Biochemist: The target is a cold-shock protein from Pseudomonadota: MIKGTVKWFNATKGFGFIQPDDGGKDAFVHISAVERAGISHLIEGQKIQFDLVTDGRSGKLSAENLKQVD

The starting binder is a nanobody: EVQLVESGGGVVQPGGSLRLSCAASGFTLSFAINYWYRQAAGIERELIASITSDGITLYVDSVKGRFTISRDNSENTMYLQMNSLRAEDTGLYYCASLRLYDGDDGNDFDFYWGQGTLVTVSS

In silico complex, binder last:
Amino acid sequence: MIKGTVKWFNATKGFGFIQPDDGGKDAFVHISAVERAGISHLIEGQKIQFDLVTDGRSGKLSAENLKQVD
Amino acid sequence: EVQLVESGGGVVQPGGSLRLSCAASGFTLSFAINYWYRQAAGIERELIASITSDGITLYVDSVKGRFTISRDNSENTMYLQMNSLRAEDTGLYYCASLRLYDGDDGNDFDFYWGQGTLVTVSS
């Protein structure tokens, strides 16, 4: 599980990006992953843990299994 | 040239059903993340349903159990099946697509909107 900081999340568009704390590439996050984690919303600067999961059709990576920190 | 074209809107009585279509051209819909939005008078456009490229769906609480998003890859088209329609479902319905480029860069994406199709639920 990777620690990161929410770079931005647009609830109207239903996606955003998380910046890994270790300096890796920004991780795409879809609103469905936020809902599955039981999180009401993500805000810029929020600390969060996640796994990187490959989409089997597109081959793109996304953040899954989100956990709030603090 | 990328285009999203909605169709299927109309006037329907409460409790009725409609199926909206969103035909895509200029890109492969099934490799994008696709969305349905609606906009009622005096309200900001709101997300109502989404389907990821590998078929994971999301619905907002107000439409769960009544609306179904689906995709026909051979027609490069997605659909919104709307059942048990209510007066509060009246509005413009937009499809939208998110195309990600080169992995997980927070600036390497395009987001496309359709033109909207009007749904009116009235007795």

What does the site look like?

Structural biologist: The target's strands display aromatic W8, F15, F17, F28 and H30, bordered by lysines. Nearby are a helix carrying I31, S32 and E35, and a loop around R57. Numbering is sequential along each chain, not an antibody scheme. All structures and effects on binding here are computed, not measured.

Biochemist: Does F31→S in the binder's CDR1 damage binding?

Structural biologist: It does; predicted binding suffers. Binder F31 rests against target R57, and serine probably cannot replace a ring lying along an arginine. The candidate's placement is too uncertain to confirm that.

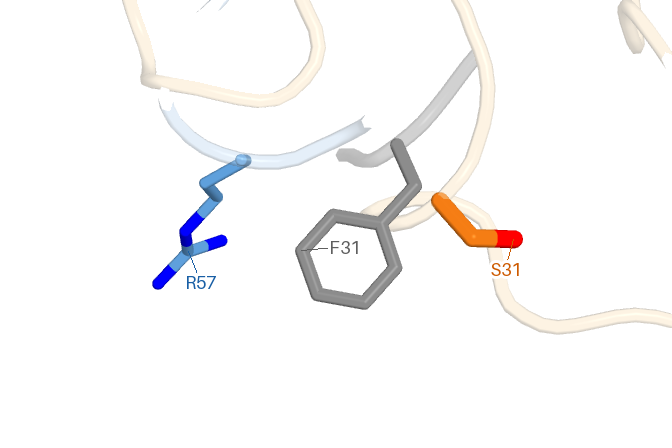
F31→S beside target R57, with the old side chain gray, the new one orange and target residues blue. These views use one predicted model apiece and draw its polar contacts as dashes; the text counts only contacts that most of the models share.

Biochemist: Is binding gained or reduced with S30→Y, Y35→A and Y59→R?

Structural biologist: Neither; the prediction is about unchanged, so the starting design stays. In CDR1, Y30 still touches target R57 but gives up serine's hydrogen bonds, while binder S53 gains a backbone bond to that arginine, perhaps compensating. Binder A35 loses contact with target H30, and position 59 in CDR2 is peripheral either way.

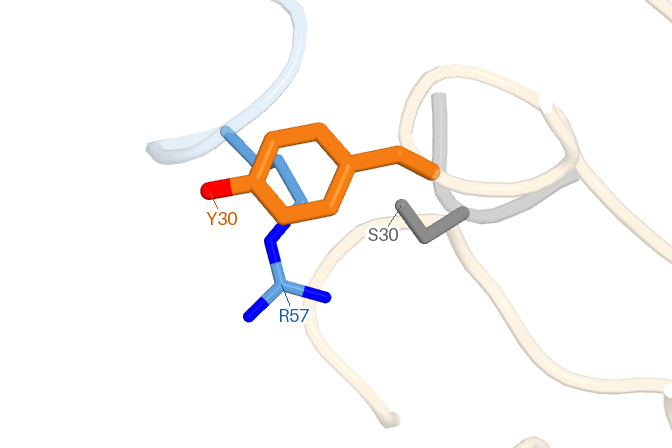
S30→Y beside target R57.

Biochemist: Is the L58→Y candidate stronger or weaker than the running best?

Structural biologist: Stronger, by prediction, and it becomes the running best. Both side chains at this CDR2 position lie against target I31, S32 and E35. Tyrosine's broad ring and polar tip may better suit that partly greasy, partly polar helix.

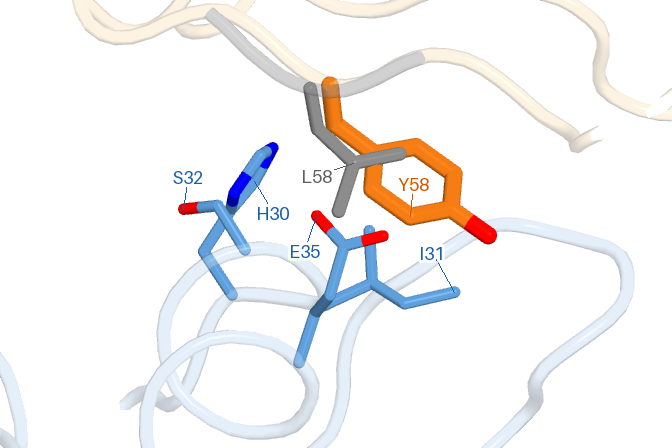
L58→Y with target H30, I31, S32 and E35.

Biochemist: Does the candidate with Y35→Q, D105→Y and N107→D bind less well?

Structural biologist: No, it is predicted to bind better, and all three edits carry forward. Binder Q35 hydrogen-bonds to target H30, replacing tyrosine's packing. In CDR3, N107 only grazes target W8, whereas D107 hydrogen-bonds to it, touches target F17 and forms a salt bridge with target K7. Binder Y105 has no lasting contact, though it removes a negative charge near target D26. No single edit can take the credit.

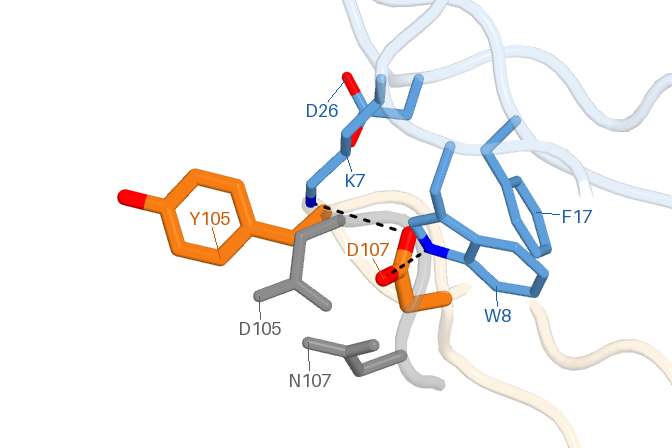
N107→D and D105→Y with target K7, W8, F17 and D26.

Biochemist: Does G103→Y harm binding?

Structural biologist: It does; modelled binding falls. This CDR3 glycine's backbone hydrogen-bonds to target K25, which tyrosine merely brushes, and binder D107 lets go of target W8. The loop may need glycine's flexibility here.

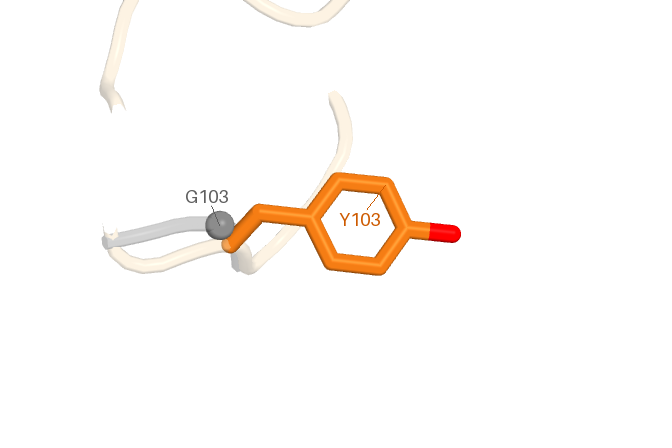
G103→Y in the binder.

Biochemist: Is binding gained or reduced with S30→P, T52→S and F109→M?

Structural biologist: Greatly reduced, in the prediction. CDR3's F109 nestles among target W8, F15 and F17, while methionine meets target F17 and F28 instead. Binder P30 loses the hydrogen bonds to target R57, and position 52 contributes little contact either way. Losing ring-to-ring packing is a plausible cause, though not an isolated one.

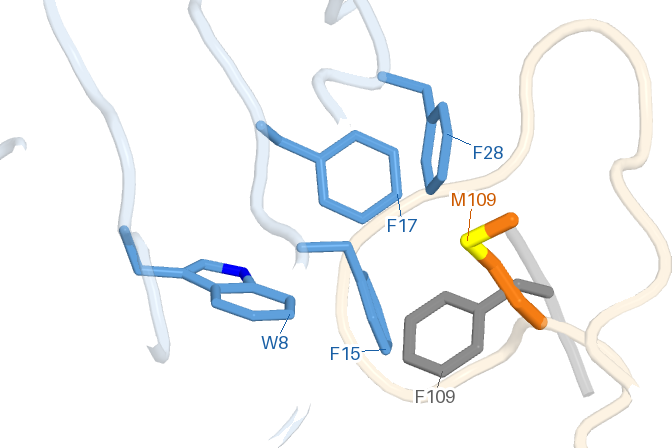
F109→M with target W8, F15, F17 and F28.

Biochemist: Do S53→T, D104→T and D107→T make a stronger or weaker binder?

Structural biologist: A weaker one, as computed. Binder T107 loses aspartate's hold on target K7, W8 and F17, and the missing charge may matter. In CDR2, T53 still bonds to target D55 but leaves target S58. Binder position 104 stays at the fringe.

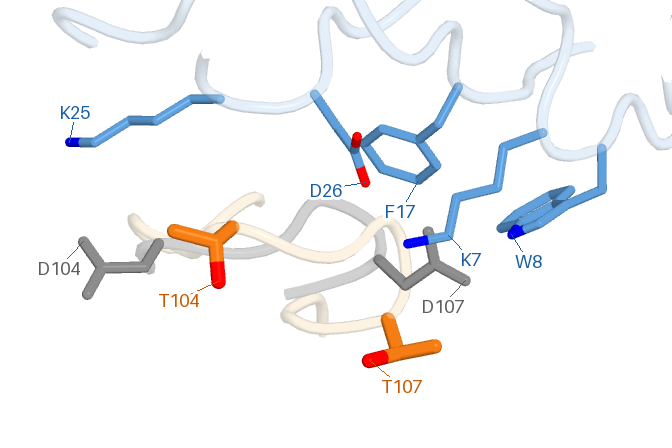
D107→T and D104→T with target K7, W8, F17, K25 and D26.

Biochemist: With L100→E, D107→E and F109→I, does it bind less well than the running best?

Structural biologist: Yes, far less well by prediction. In CDR3, E100 forms a salt bridge with target K60 but sacrifices leucine's packing against target F28. Binder I109 no longer reaches target W8, and E107 finds no stable partner. The new charge pair apparently cannot offset those losses.

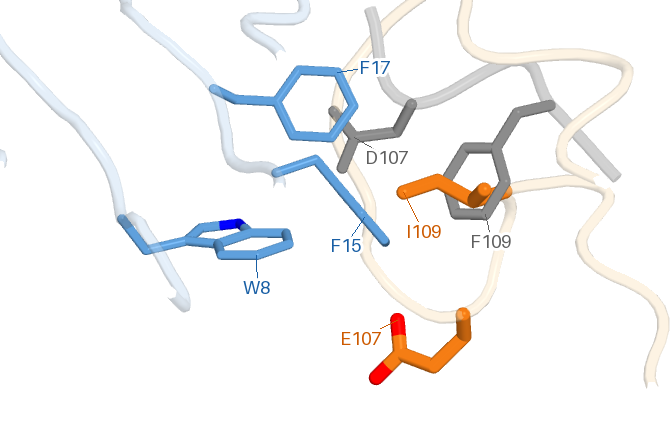
D107→E and F109→I with target W8, F15 and F17, the old binder laid onto the new pose.

Biochemist: Do F31→Y, Y58→S and F109→I damage binding?

Structural biologist: They do; predicted binding suffers badly. The binder's original rings meet target R57, the helix and the aromatic face, respectively. Removing the latter two is a likely cost, but with no reliable placement, the new contacts are unknown.

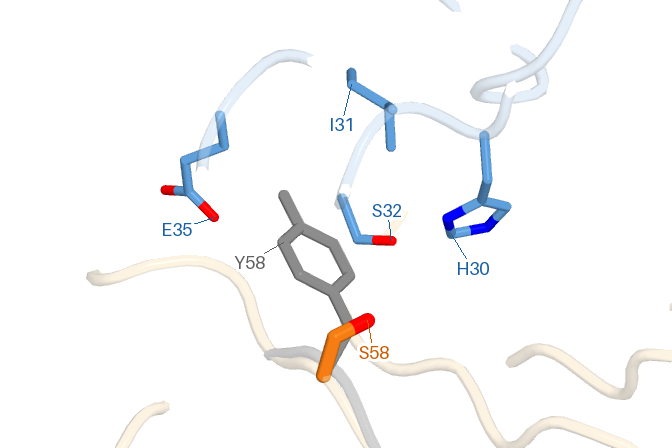
Y58→S with target H30, I31, S32 and E35, the candidate laid onto the earlier design's pose.

Biochemist: Is binding gained or reduced with S50→Q?

Structural biologist: Sharply reduced, as modelled. CDR2's S50 only skims target H30, while glutamine presses against it and hydrogen-bonds to it. However, binder Q35 loses its own bond to that histidine, and bonds to target T12 and W8 disappear. The longer side chain seems to gain its contact by displacing others.

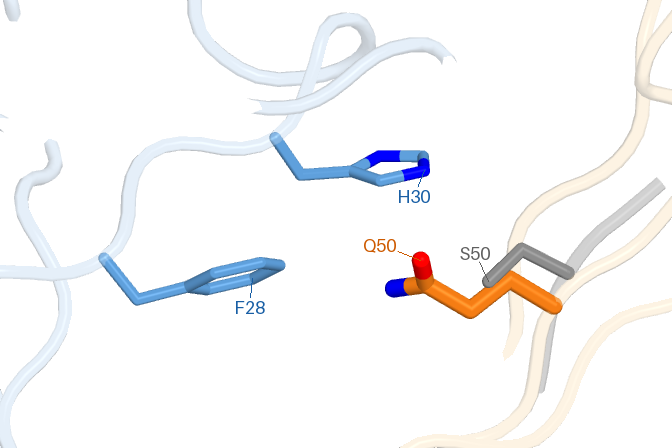
S50→Q with target F28 and H30.

Biochemist: Is the I33→F candidate stronger or weaker?

Structural biologist: Much weaker, by prediction. Either CDR1 side chain contacts target F28, but with phenylalanine, binder S53 and D54 lose their backbone bonds to target D55. The extra bulk may nudge CDR2 out of position.

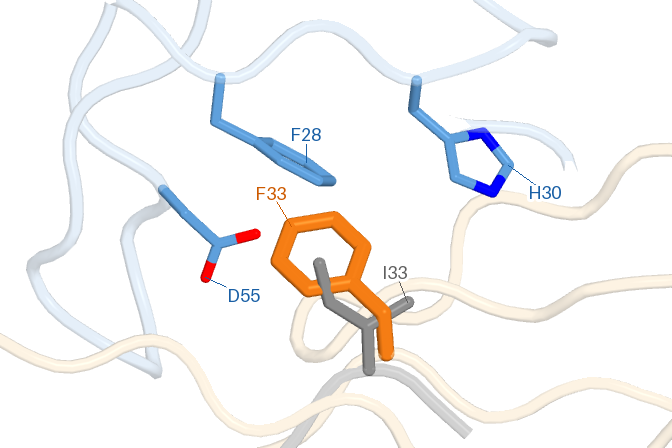
I33→F with target F28, H30 and D55.

Biochemist: Does the candidate with Q35→Y, L100→Y and G106→Y bind less well?

Structural biologist: Yes, it is expected to bind far less well. Binder Y35 loses the hydrogen bond to target H30, Y100 leaves target F28, and binder D102 loses its salt bridge with target K60. CDR3's Y106 does gain packing against target W8 and F17, apparently too little to compensate.

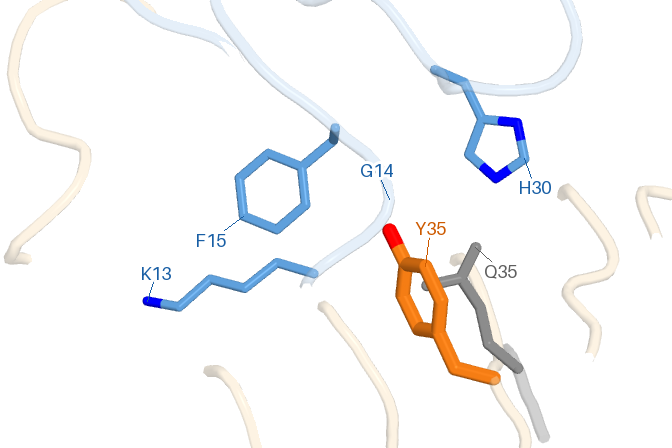
Q35→Y with target K13, G14, F15 and H30.

Biochemist: Assess whether S53→H, D102→Q and F111→Q damage binding.

Structural biologist: They do, severely, in the prediction. Beforehand, binder S53 sits against target D55, R57 and S58, D102 pairs with target K60, and CDR3's F111 covers target K13 and F15. Crowding, lost charge and lost packing could each contribute, but the new arrangement is too uncertain to read.

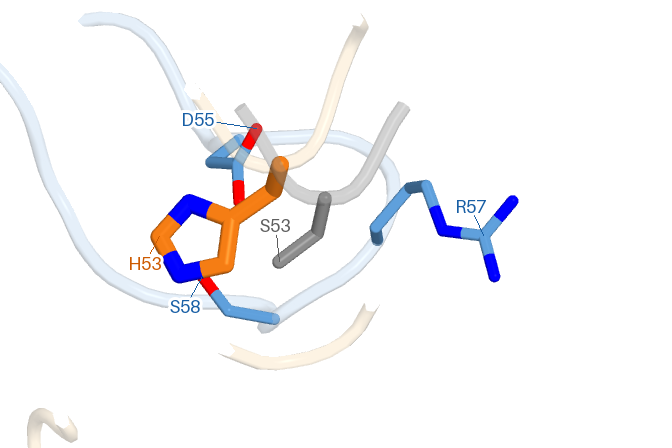
S53→H with target D55, R57 and S58.

Biochemist: Is binding gained or reduced with D107→E alone?

Structural biologist: Neither; computed binding holds about level, and D107 stays. Glutamate preserves the contacts with target K7, W8 and F17 and adds a backbone bond to target D26. Either acid seems to fit, so this edit alone doesn't explain the earlier drop alongside L100→E and F109→I.

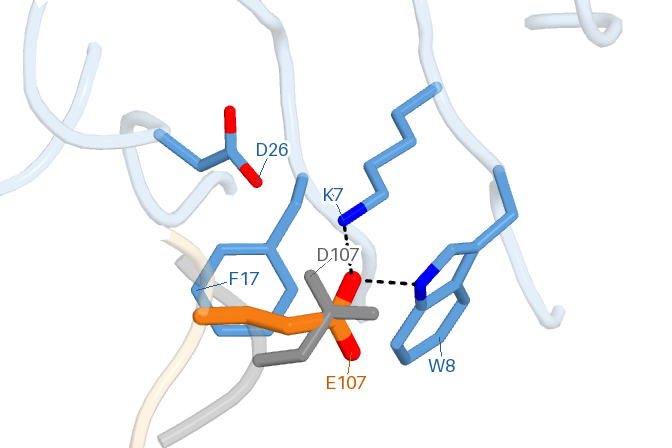
D107→E with target K7, W8, F17 and D26.

Biochemist: Is the candidate with S53→T, G106→P and D107→T stronger or weaker?

Structural biologist: Far weaker, as predicted. Binder P106 settles against target K7, W8 and F17 while T107 loses them, and T53 bonds to target D55 and R57. Proline cannot replace a salt bridge and may also constrain the loop unfavorably.

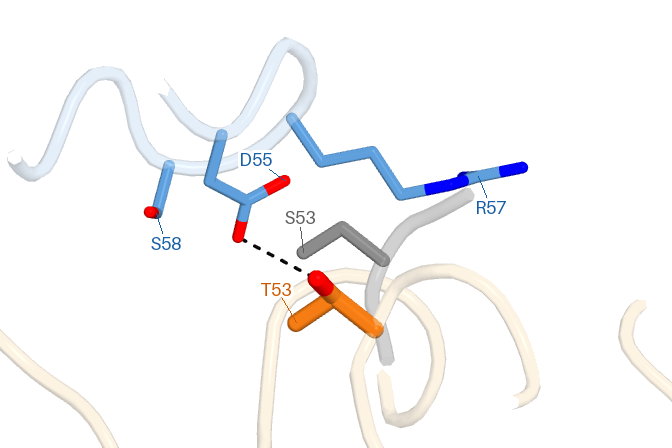
S53→T with target D55, R57 and S58.

Biochemist: With Y58→N and F111→D, does it bind less well?

Structural biologist: Yes, predicted binding is much poorer. Small polar residues replace the binder's rings against the target helix and against target K13 and F15. Lost packing is a reasonable guess, though no trustworthy structure emerges to show it.

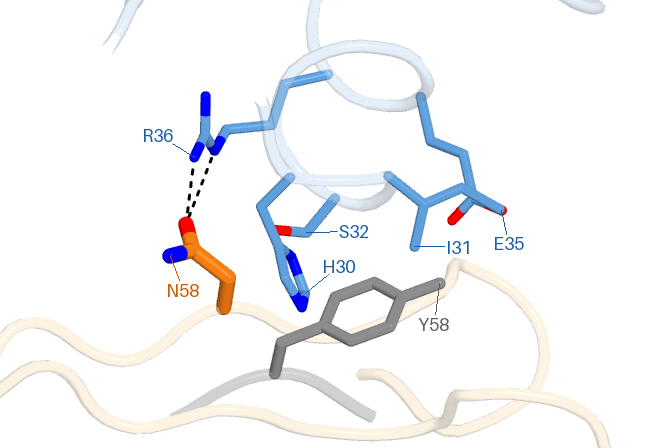
Y58→N with target H30, I31, S32, E35 and R36.

Biochemist: Do Q35→Y, G103→S and D107→T hurt binding?

Structural biologist: They do; expected binding declines. The edits respectively give up the hydrogen bond to target H30, the backbone bond to target K25 and the salt bridge with target K7. Binder T107 still touches target F17 and bonds to the backbone of target D26, seemingly an inadequate trade.

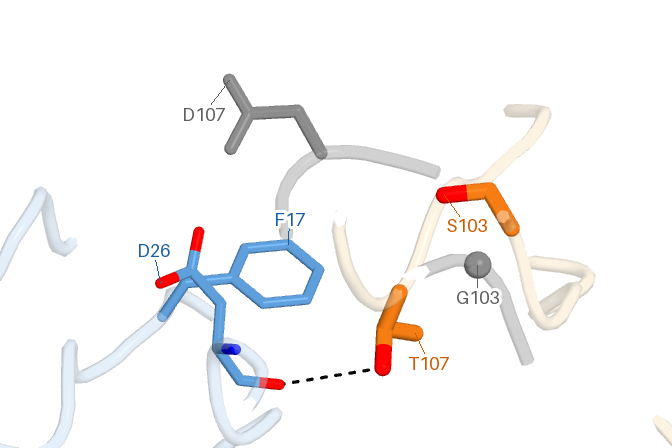
D107→T and G103→S with target F17 and D26, the old binder laid onto the new pose.

Biochemist: Is binding gained or reduced with T28→S and D104→E?

Structural biologist: Gained, by prediction, making this the running best. Binder position 28 in CDR1 has no persistent contact before or after, and either acid at 104 only grazes target K25, so their own contacts don't explain it. Elsewhere, binder S53 gains hydrogen bonds to target D55 and S58, while binder D107 loses its bond to target W8.

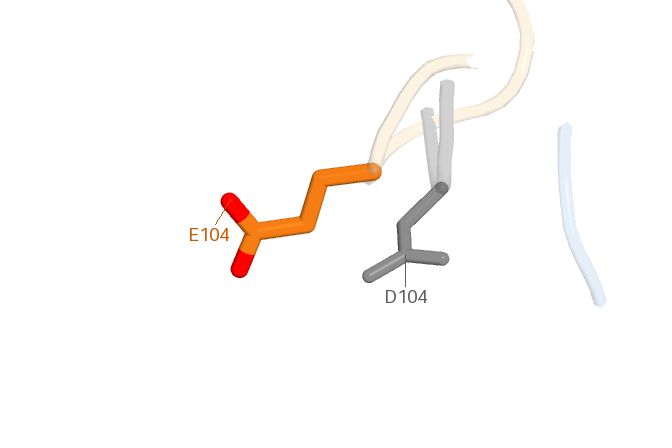
D104→E in the binder.

Biochemist: Do F31→D and T52→K give a stronger or weaker binder than the running best?

Structural biologist: Weaker, as modelled, so neither is kept. Binder K52 goes from threonine's glancing contact to a salt bridge with target E64. But D31 loses the ring's packing against target R57 without pairing with its charge, and binder S53 and D54 lose hydrogen bonds along that loop. Those losses probably outweigh the gain.

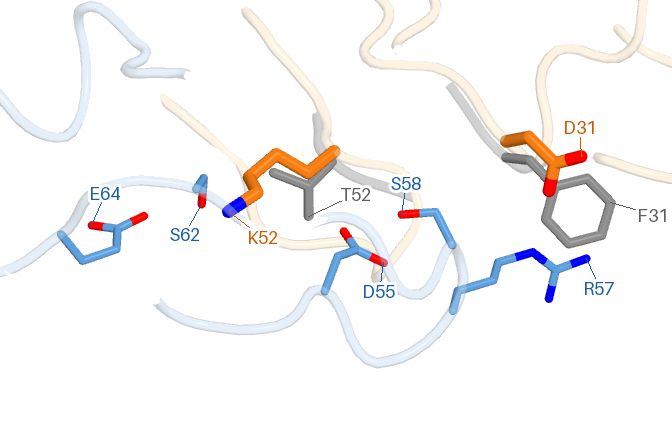
T52→K and F31→D with target D55, R57, S58, S62 and E64.

Biochemist: Which design is best overall?

Structural biologist: The one carrying T28→S, Y35→Q, L58→Y, D104→E, D105→Y and N107→D. It has a confidently modelled interface and is predicted to bind far better than the start: EVQLVESGGGVVQPGGSLRLSCAASGFSLSFAINQWYRQAAGIERELIASITSDGITYYVDSVKGRFTISRDNSENTMYLQMNSLRAEDTGLYYCASLRLYDGEYGDDFDFYWGQGTLVTVSS

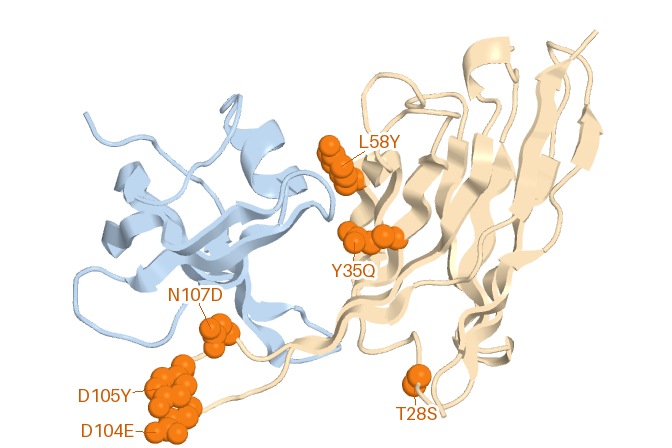
The whole final complex, target pale blue and binder pale orange, with side chains that differ from the start as orange spheres.

Biochemist: What does this target want from a binder?

Structural biologist: The predictions favor hydrophobic cover for its aromatic face, supplied by binder I33, L98, L100, F109 and F111. They also favor rings at the edges: F31 against target R57 and Y58 against the helix, both supported by single edits.

Around that core, they favor an acid at binder 107 for target K7, binder D102 for target K60, and binder Q35 to hydrogen-bond with target H30. Those preferences, like the ones at binder 100, 109 and 111, rest mainly on contacts and grouped edits. Small residues suit binder 50 and 103, and probably 53.

They argue against adding bulk at binder 33, 50 or 103, or swapping interface rings for small polar side chains. A new hydrogen bond or salt bridge is no assurance of better predicted binding when existing packing and neighboring bonds are lost with it.